# Fitting a nanobody to the B5 domain of phenylalanine–tRNA ligase

A leucine sits on a helix beside an arginine, offering a hydrophobic surface in an otherwise highly charged site. It belongs to our target, the B5 domain of the phenylalanine–tRNA ligase beta subunit from Brucella abortus biovar 1.

Target sequence: HTARVIDFPVTEVKRLTGLDVSYEDAFDILKRLGFGVEGDGKTIRATVPSWRGDVEGKADLVEEVMRIHGINRIDP

Starting nanobody: QVQLQESGGGLVQAGGSLRLSCTTSGRTSSIASMSWFRQAPGEEREFVGAIMVRSGRLYYADSVKGRFTISRDNAKNTFYLQMNSLKTEDTAVYYCAAMVYVGEDSDELEDYWGQGTQVTVSS

Every structure and binding effect here is computed rather than measured. Each round mutates the reference, the best design so far, and is compared with it. Target residues are always marked as such; all others belong to the nanobody.

## CDR2 and the neighbouring loops

Is the predicted binding of the Met52→His variant stronger or weaker? Neither; it is about equal. Met52, in CDR2, rests against target Glu63. Histidine keeps that contact and hydrogen-bonds to target Asp60 and the backbone of target Ala59. Elsewhere, Tyr59 gains a hydrogen bond to target Glu63, while Leu109 leaves target Ala59. The new bonds may only repay the cost of burying polar groups, and the reference keeps methionine.

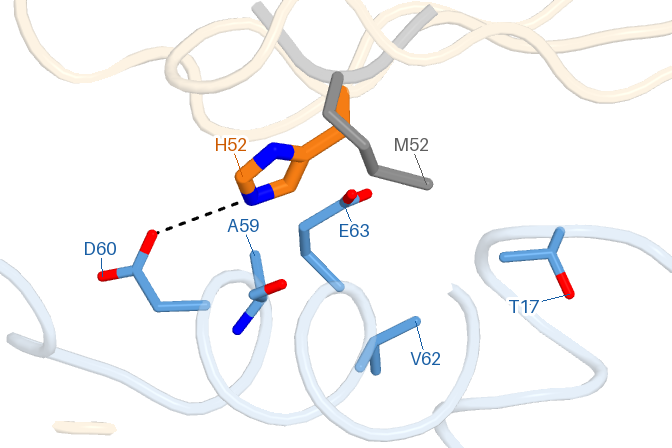
Met52→His beside target Ala59, Asp60 and Glu63, with the old side chain gray, the new one orange and target residues blue. Only one of the repeated predictions is pictured each time, with dashes for its possible hydrogen bonds; the text counts only contacts that most of the models share.

How does Met52→Lys + Tyr59→Trp + Glu110→Tyr affect the computed favourability of binding? It goes down. In the reference, Met52 and Tyr59 cover target Glu63 and Met66, while Glu110 has no steady partner. The variant cannot be placed reliably, so no single mutation can be blamed.

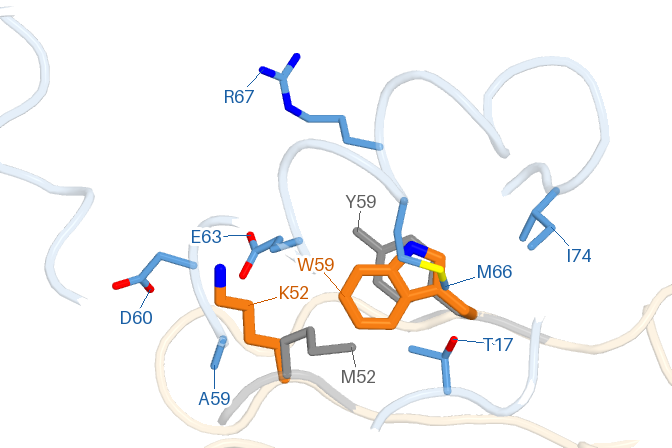
Met52→Lys + Tyr59→Trp, overlaid on the reference pose near target Glu63 and Met66.

Does Ala50→Phe + Leu109→Tyr improve predicted binding? No, it makes it worse. Ala50 only grazes target Leu16, while Leu109, in CDR3, nestles against target Leu16 and Ala59. Two aromatic rings may crowd this area, though there is no dependable pose to show it.

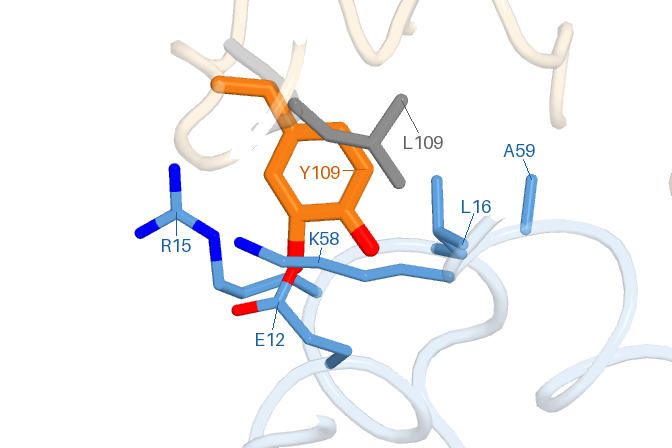
Leu109→Tyr near target Arg15, Leu16 and Ala59.

Is modelled binding impaired by Ser33→Tyr + Arg57→Glu + Glu108→Tyr? Yes, it is. Glutamate could ease the repulsion between Arg57 and target Arg67. However, tyrosine cannot keep Glu108's salt bridge to target Lys58, and it adds bulk in CDR1, where Ser33 brushes target Leu16. The new contacts are uncertain, and these effects cannot be separated.

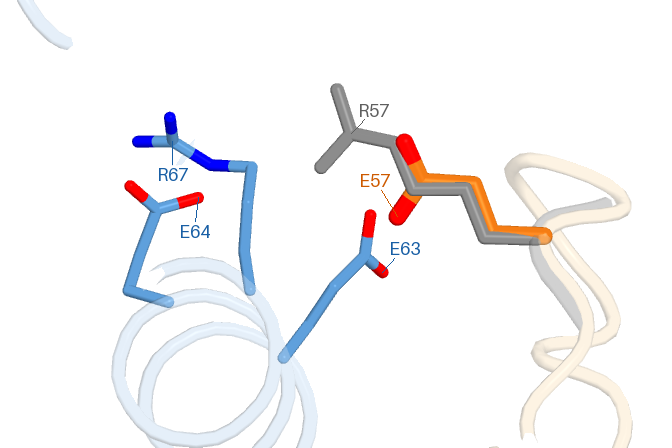
Arg57→Glu, overlaid on the reference pose near target Glu63, Glu64 and Arg67.

## Around target Leu16 and the acidic patch

Is it true that Met99→Asp would impair recognition of the target? True, according to the prediction. Met99, in CDR3, lies against target Leu16. No trustworthy pose emerges for aspartate, but a short, charged side chain probably makes a poor partner for leucine, even with target Arg15 nearby.

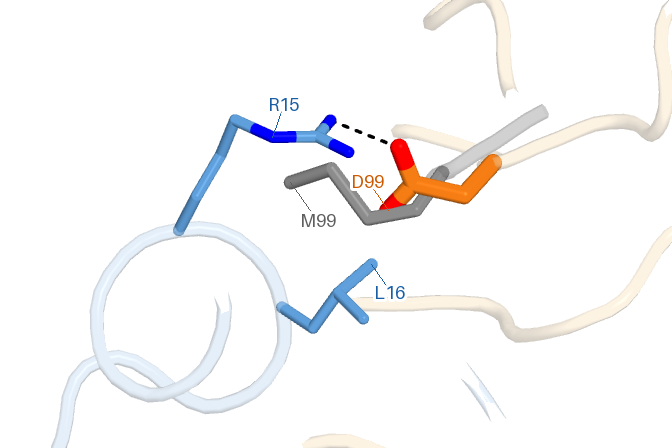
Met99→Asp beside target Arg15 and Leu16.

Which word fits the expected binding of Met52→Arg, stronger or weaker? Weaker. A positive charge looks attractive where methionine meets target Glu63, yet the model finds no convincing placement. Since histidine is tolerated and the lysine-containing variant also fares worse, long cationic side chains may fit badly here.

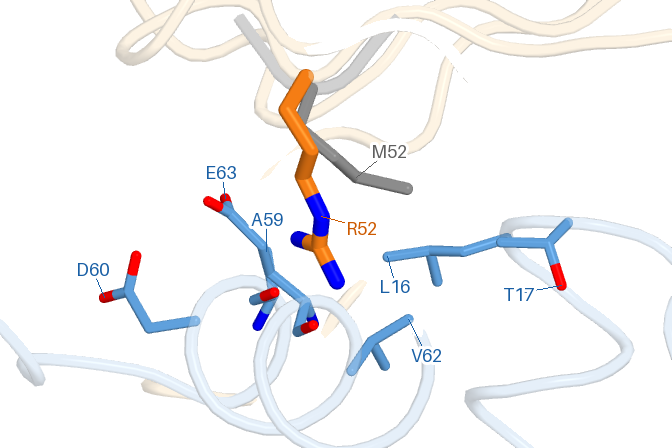
Met52→Arg, overlaid on the reference pose near target Asp60, Val62 and Glu63.

What does Leu109→Val do to the predicted favourability of binding? It lowers it. Valine is still hydrophobic, but it is shorter and branches closer to the backbone. It may fail to span target Leu16 and Ala59 as leucine does, although its own contacts are unresolved.

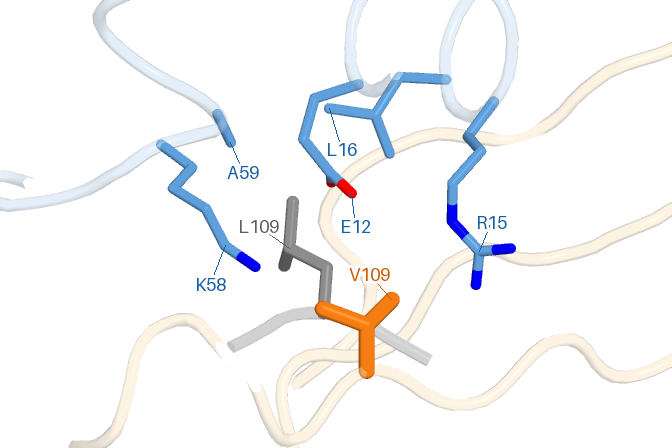
Leu109→Val near target Leu16, Lys58 and Ala59.

Does Arg54→Trp + Tyr59→Leu + Leu109→Met improve binding in the model? No, it worsens it. Arg54 forms a salt bridge with target Asp60 and a hydrogen bond to the backbone of target Asp54. Tryptophan removes that positive charge, while the other mutations reshape the side chains covering target Met66 and Leu16. With no reliable pose, the cause stays open, and the starting design remains the reference.

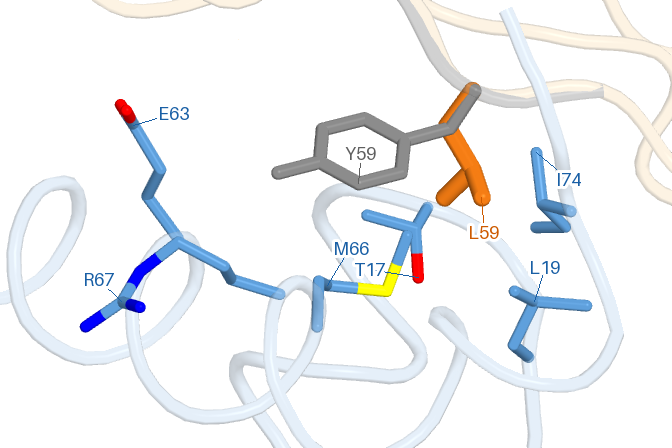
Tyr59→Leu, overlaid on the reference pose near target Thr17, Leu19 and Met66.

Is predicted binding impaired by Arg54→Lys + Met99→Phe? Not at all; it is enhanced. Lysine keeps arginine's links to target Asp54 and Asp60 and adds a salt bridge to target Glu56. Phenylalanine retains contact with target Leu16 and extends onto target Arg15, while Leu109 now reaches target Lys58. A compact charged tip plausibly suits the acidic cluster, and a broad ring the leucine and arginine stem. Neither mutation is tested alone, and both enter the reference.

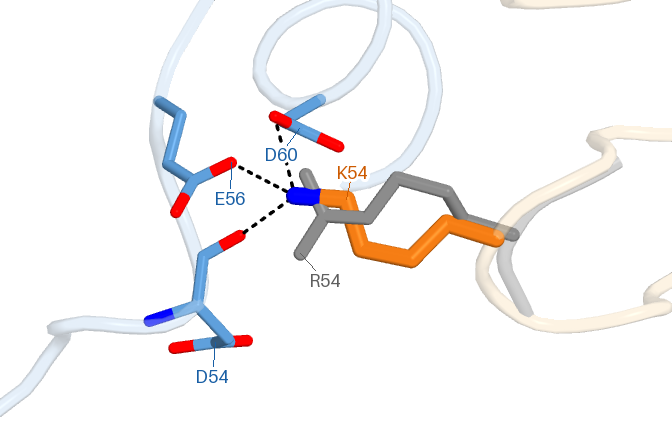
Arg54→Lys among target Asp54, Glu56 and Asp60.

Would Tyr59→Phe + Leu109→Gly + Glu110→Leu impair recognition? Yes, the model predicts that it would. Phe59 keeps contact with target Met66 and adds target Thr17 and Leu19, while position 110 merely skims target Arg15 before and after. Glycine loses Leu109's packing against target Leu16, Lys58 and Ala59, and its backbone hydrogen bond to target Arg15. The reference's salt bridge from Arg57 to target Glu63 also disappears. Losing leucine is a plausible cause, but it is not isolated here.

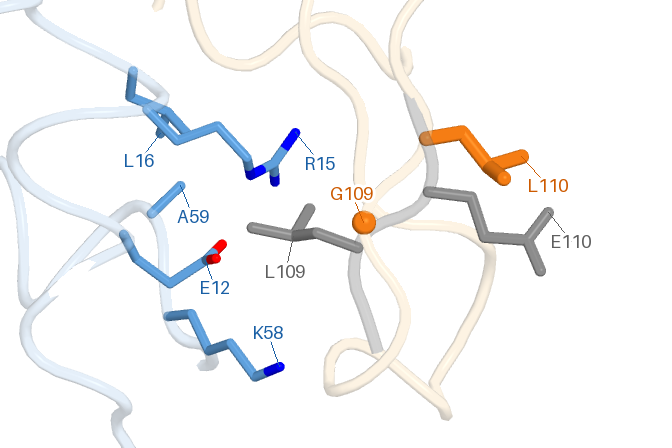
Leu109→Gly + Glu110→Leu near target Arg15, Leu16, Lys58 and Ala59.

## The target's helix faces and acidic loop

Should we expect stronger or weaker binding from Arg57→Phe? Stronger, by prediction. Arg57 pairs with target Glu63 but sits close to the like charge of target Arg67. Phenylalanine instead lies across target Glu63, Met66 and Arg67. Added packing and relief from repulsion probably outweigh the lost salt bridge and Leu109's lost contact with target Lys58. Phe57 joins the reference.

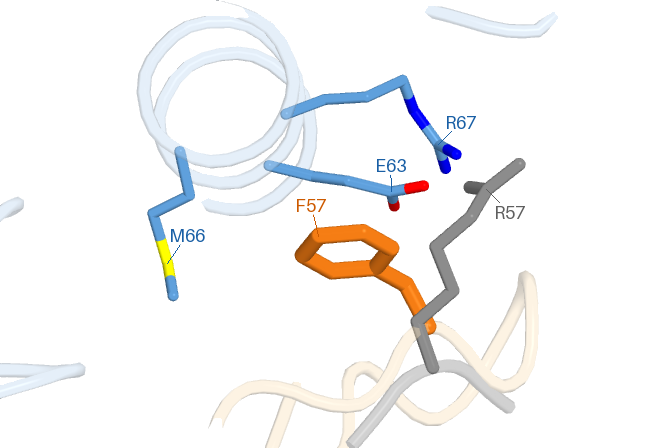
Arg57→Phe beside target Glu63, Met66 and Arg67.

How does the computed favourability of binding respond to Lys54→His? It falls. Lysine ties together target Glu56, Asp60 and the backbone of target Asp54, whereas histidine holds no lasting contact. Tyr101 gains packing against target Ala59, apparently too little to compensate. Histidine is probably too short and too seldom charged for this patch.

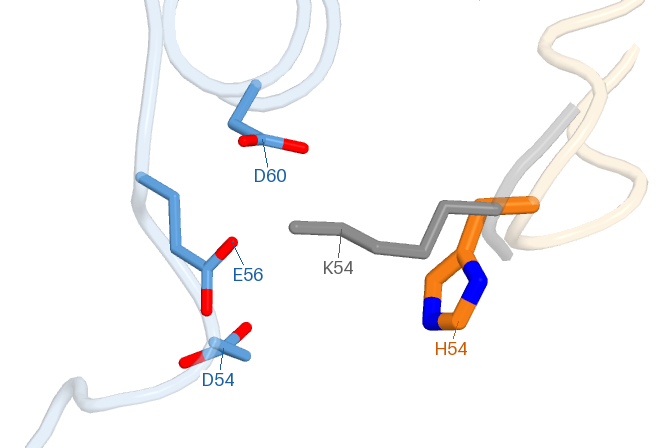
Lys54→His near target Asp54, Glu56 and Asp60.

Does Leu109→Phe improve predicted binding? No, it makes it far worse. The ring leaves leucine's place on target Leu16 and Ala59 for target Lys14 and Arg15, and the nanobody shifts. Phe37 and Tyr59 find new contacts at target Gly18 and His69, but Tyr101 slips off target Gly57. Salt bridges from Lys54 to target Glu56 and from Asp107 to target Lys58 also break. Both smaller and larger replacements fare worse, suggesting a space shaped for leucine.

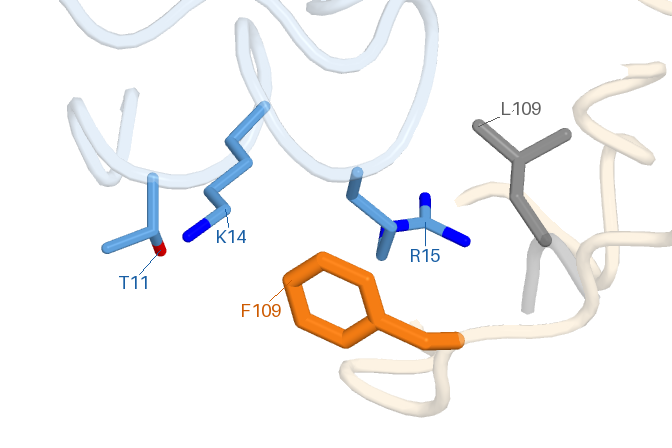
Leu109→Phe near target Thr11, Lys14 and Arg15, with the old binder overlaid on the new pose.

Does Lys54→Tyr impair modelled binding? Yes, it does. Tyrosine retains none of lysine's links to target Asp54, Glu56 and Asp60. Its hydroxyl can donate a hydrogen bond, but, as with histidine and tryptophan, a rigid ring seems a poor substitute for a flexible positive side chain. Lys54 stays.

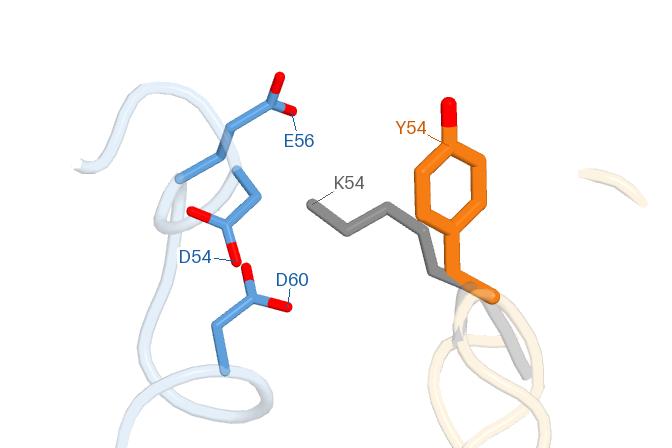
Lys54→Tyr near target Asp54, Glu56 and Asp60.

## Polar contacts at target Lys58 and Glu63

Is it true that Val102→Asp + Asp105→Tyr + Glu108→Asp would impair recognition? Not true; recognition is predicted to improve. Positions 102 and 105 have no steady target partner before or after, and Asp108 preserves the salt bridge to target Lys58. The unchanged Asp107 gains packing against target Gly57 and a hydrogen bond to the backbone of target Lys58. CDR3 may settle more snugly, though no one mutation can take the credit. All three are carried forward.

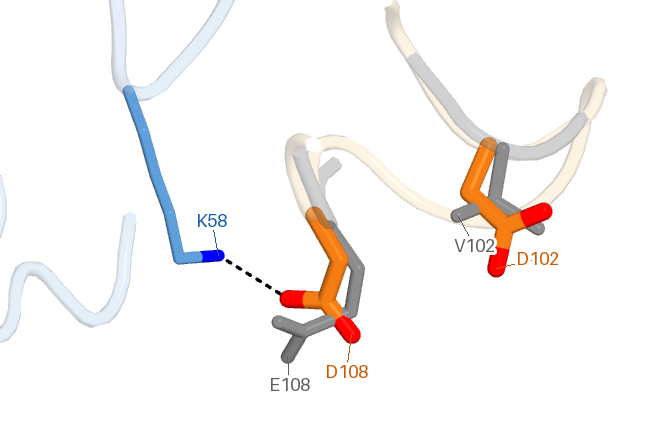
Glu108→Asp + Val102→Asp, shown with target Lys58.

Is computed binding stronger or weaker with Ser55→Gly? Far weaker. Serine's hydroxyl hydrogen-bonds to target Glu63, and glycine offers nothing in its place. Over in CDR3, Asp107 also loses its contacts with target Gly57 and the backbone of target Lys58. This small side chain may therefore help position the whole nanobody, and the reference keeps it.

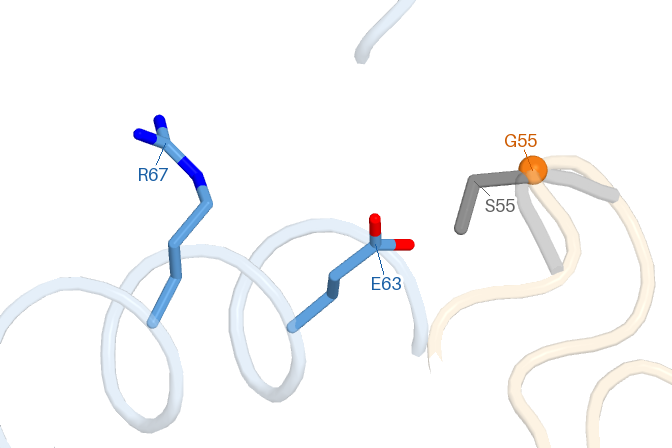
Ser55→Gly near target Glu63 and Arg67.

## The whole interface

The best design carries Arg54→Lys + Arg57→Phe + Met99→Phe + Val102→Asp + Asp105→Tyr + Glu108→Asp. It is predicted to bind far better than the starting nanobody, and its interface is modelled with confidence.

Final sequence: QVQLQESGGGLVQAGGSLRLSCTTSGRTSSIASMSWFRQAPGEEREFVGAIMVKSGFLYYADSVKGRFTISRDNAKNTFYLQMNSLKTEDTAVYYCAAFVYDGEYSDDLEDYWGQGTQVTVSS

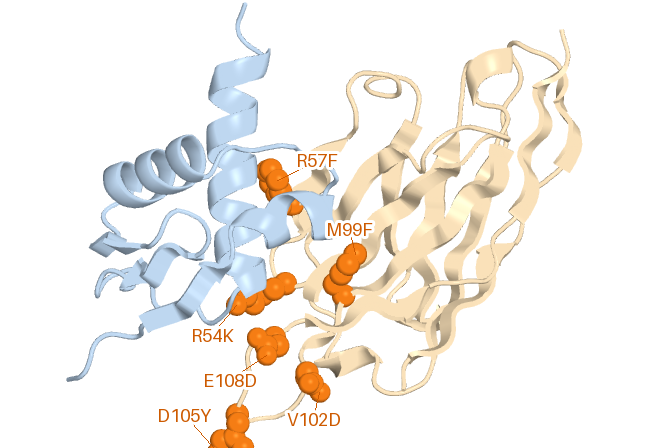
The final complex, with the target pale blue, the binder pale orange and side chains that differ from the start as orange spheres.

In CDR2, the predictions favour a flexible positive side chain at 54, with lysine reaching target Glu56 and Asp60. They favour serine at 55 to hydrogen-bond with target Glu63, and aromatic rings at 57 and 59 over target Met66. Methionine and histidine serve about equally at 52.

In CDR3, they favour hydrophobic cover for target Leu16, supplied by Phe99 and, quite specifically, Leu109. The best model also pairs Asp107 and Asp108 with target Lys58. Ser35, Phe47, Tyr101 and Asp111 make further contacts, though no round tests them.

The predictions argue against long positive side chains at 52, rings at 54, glycine at 55, aspartate at 99, and either shrinking or enlarging Leu109.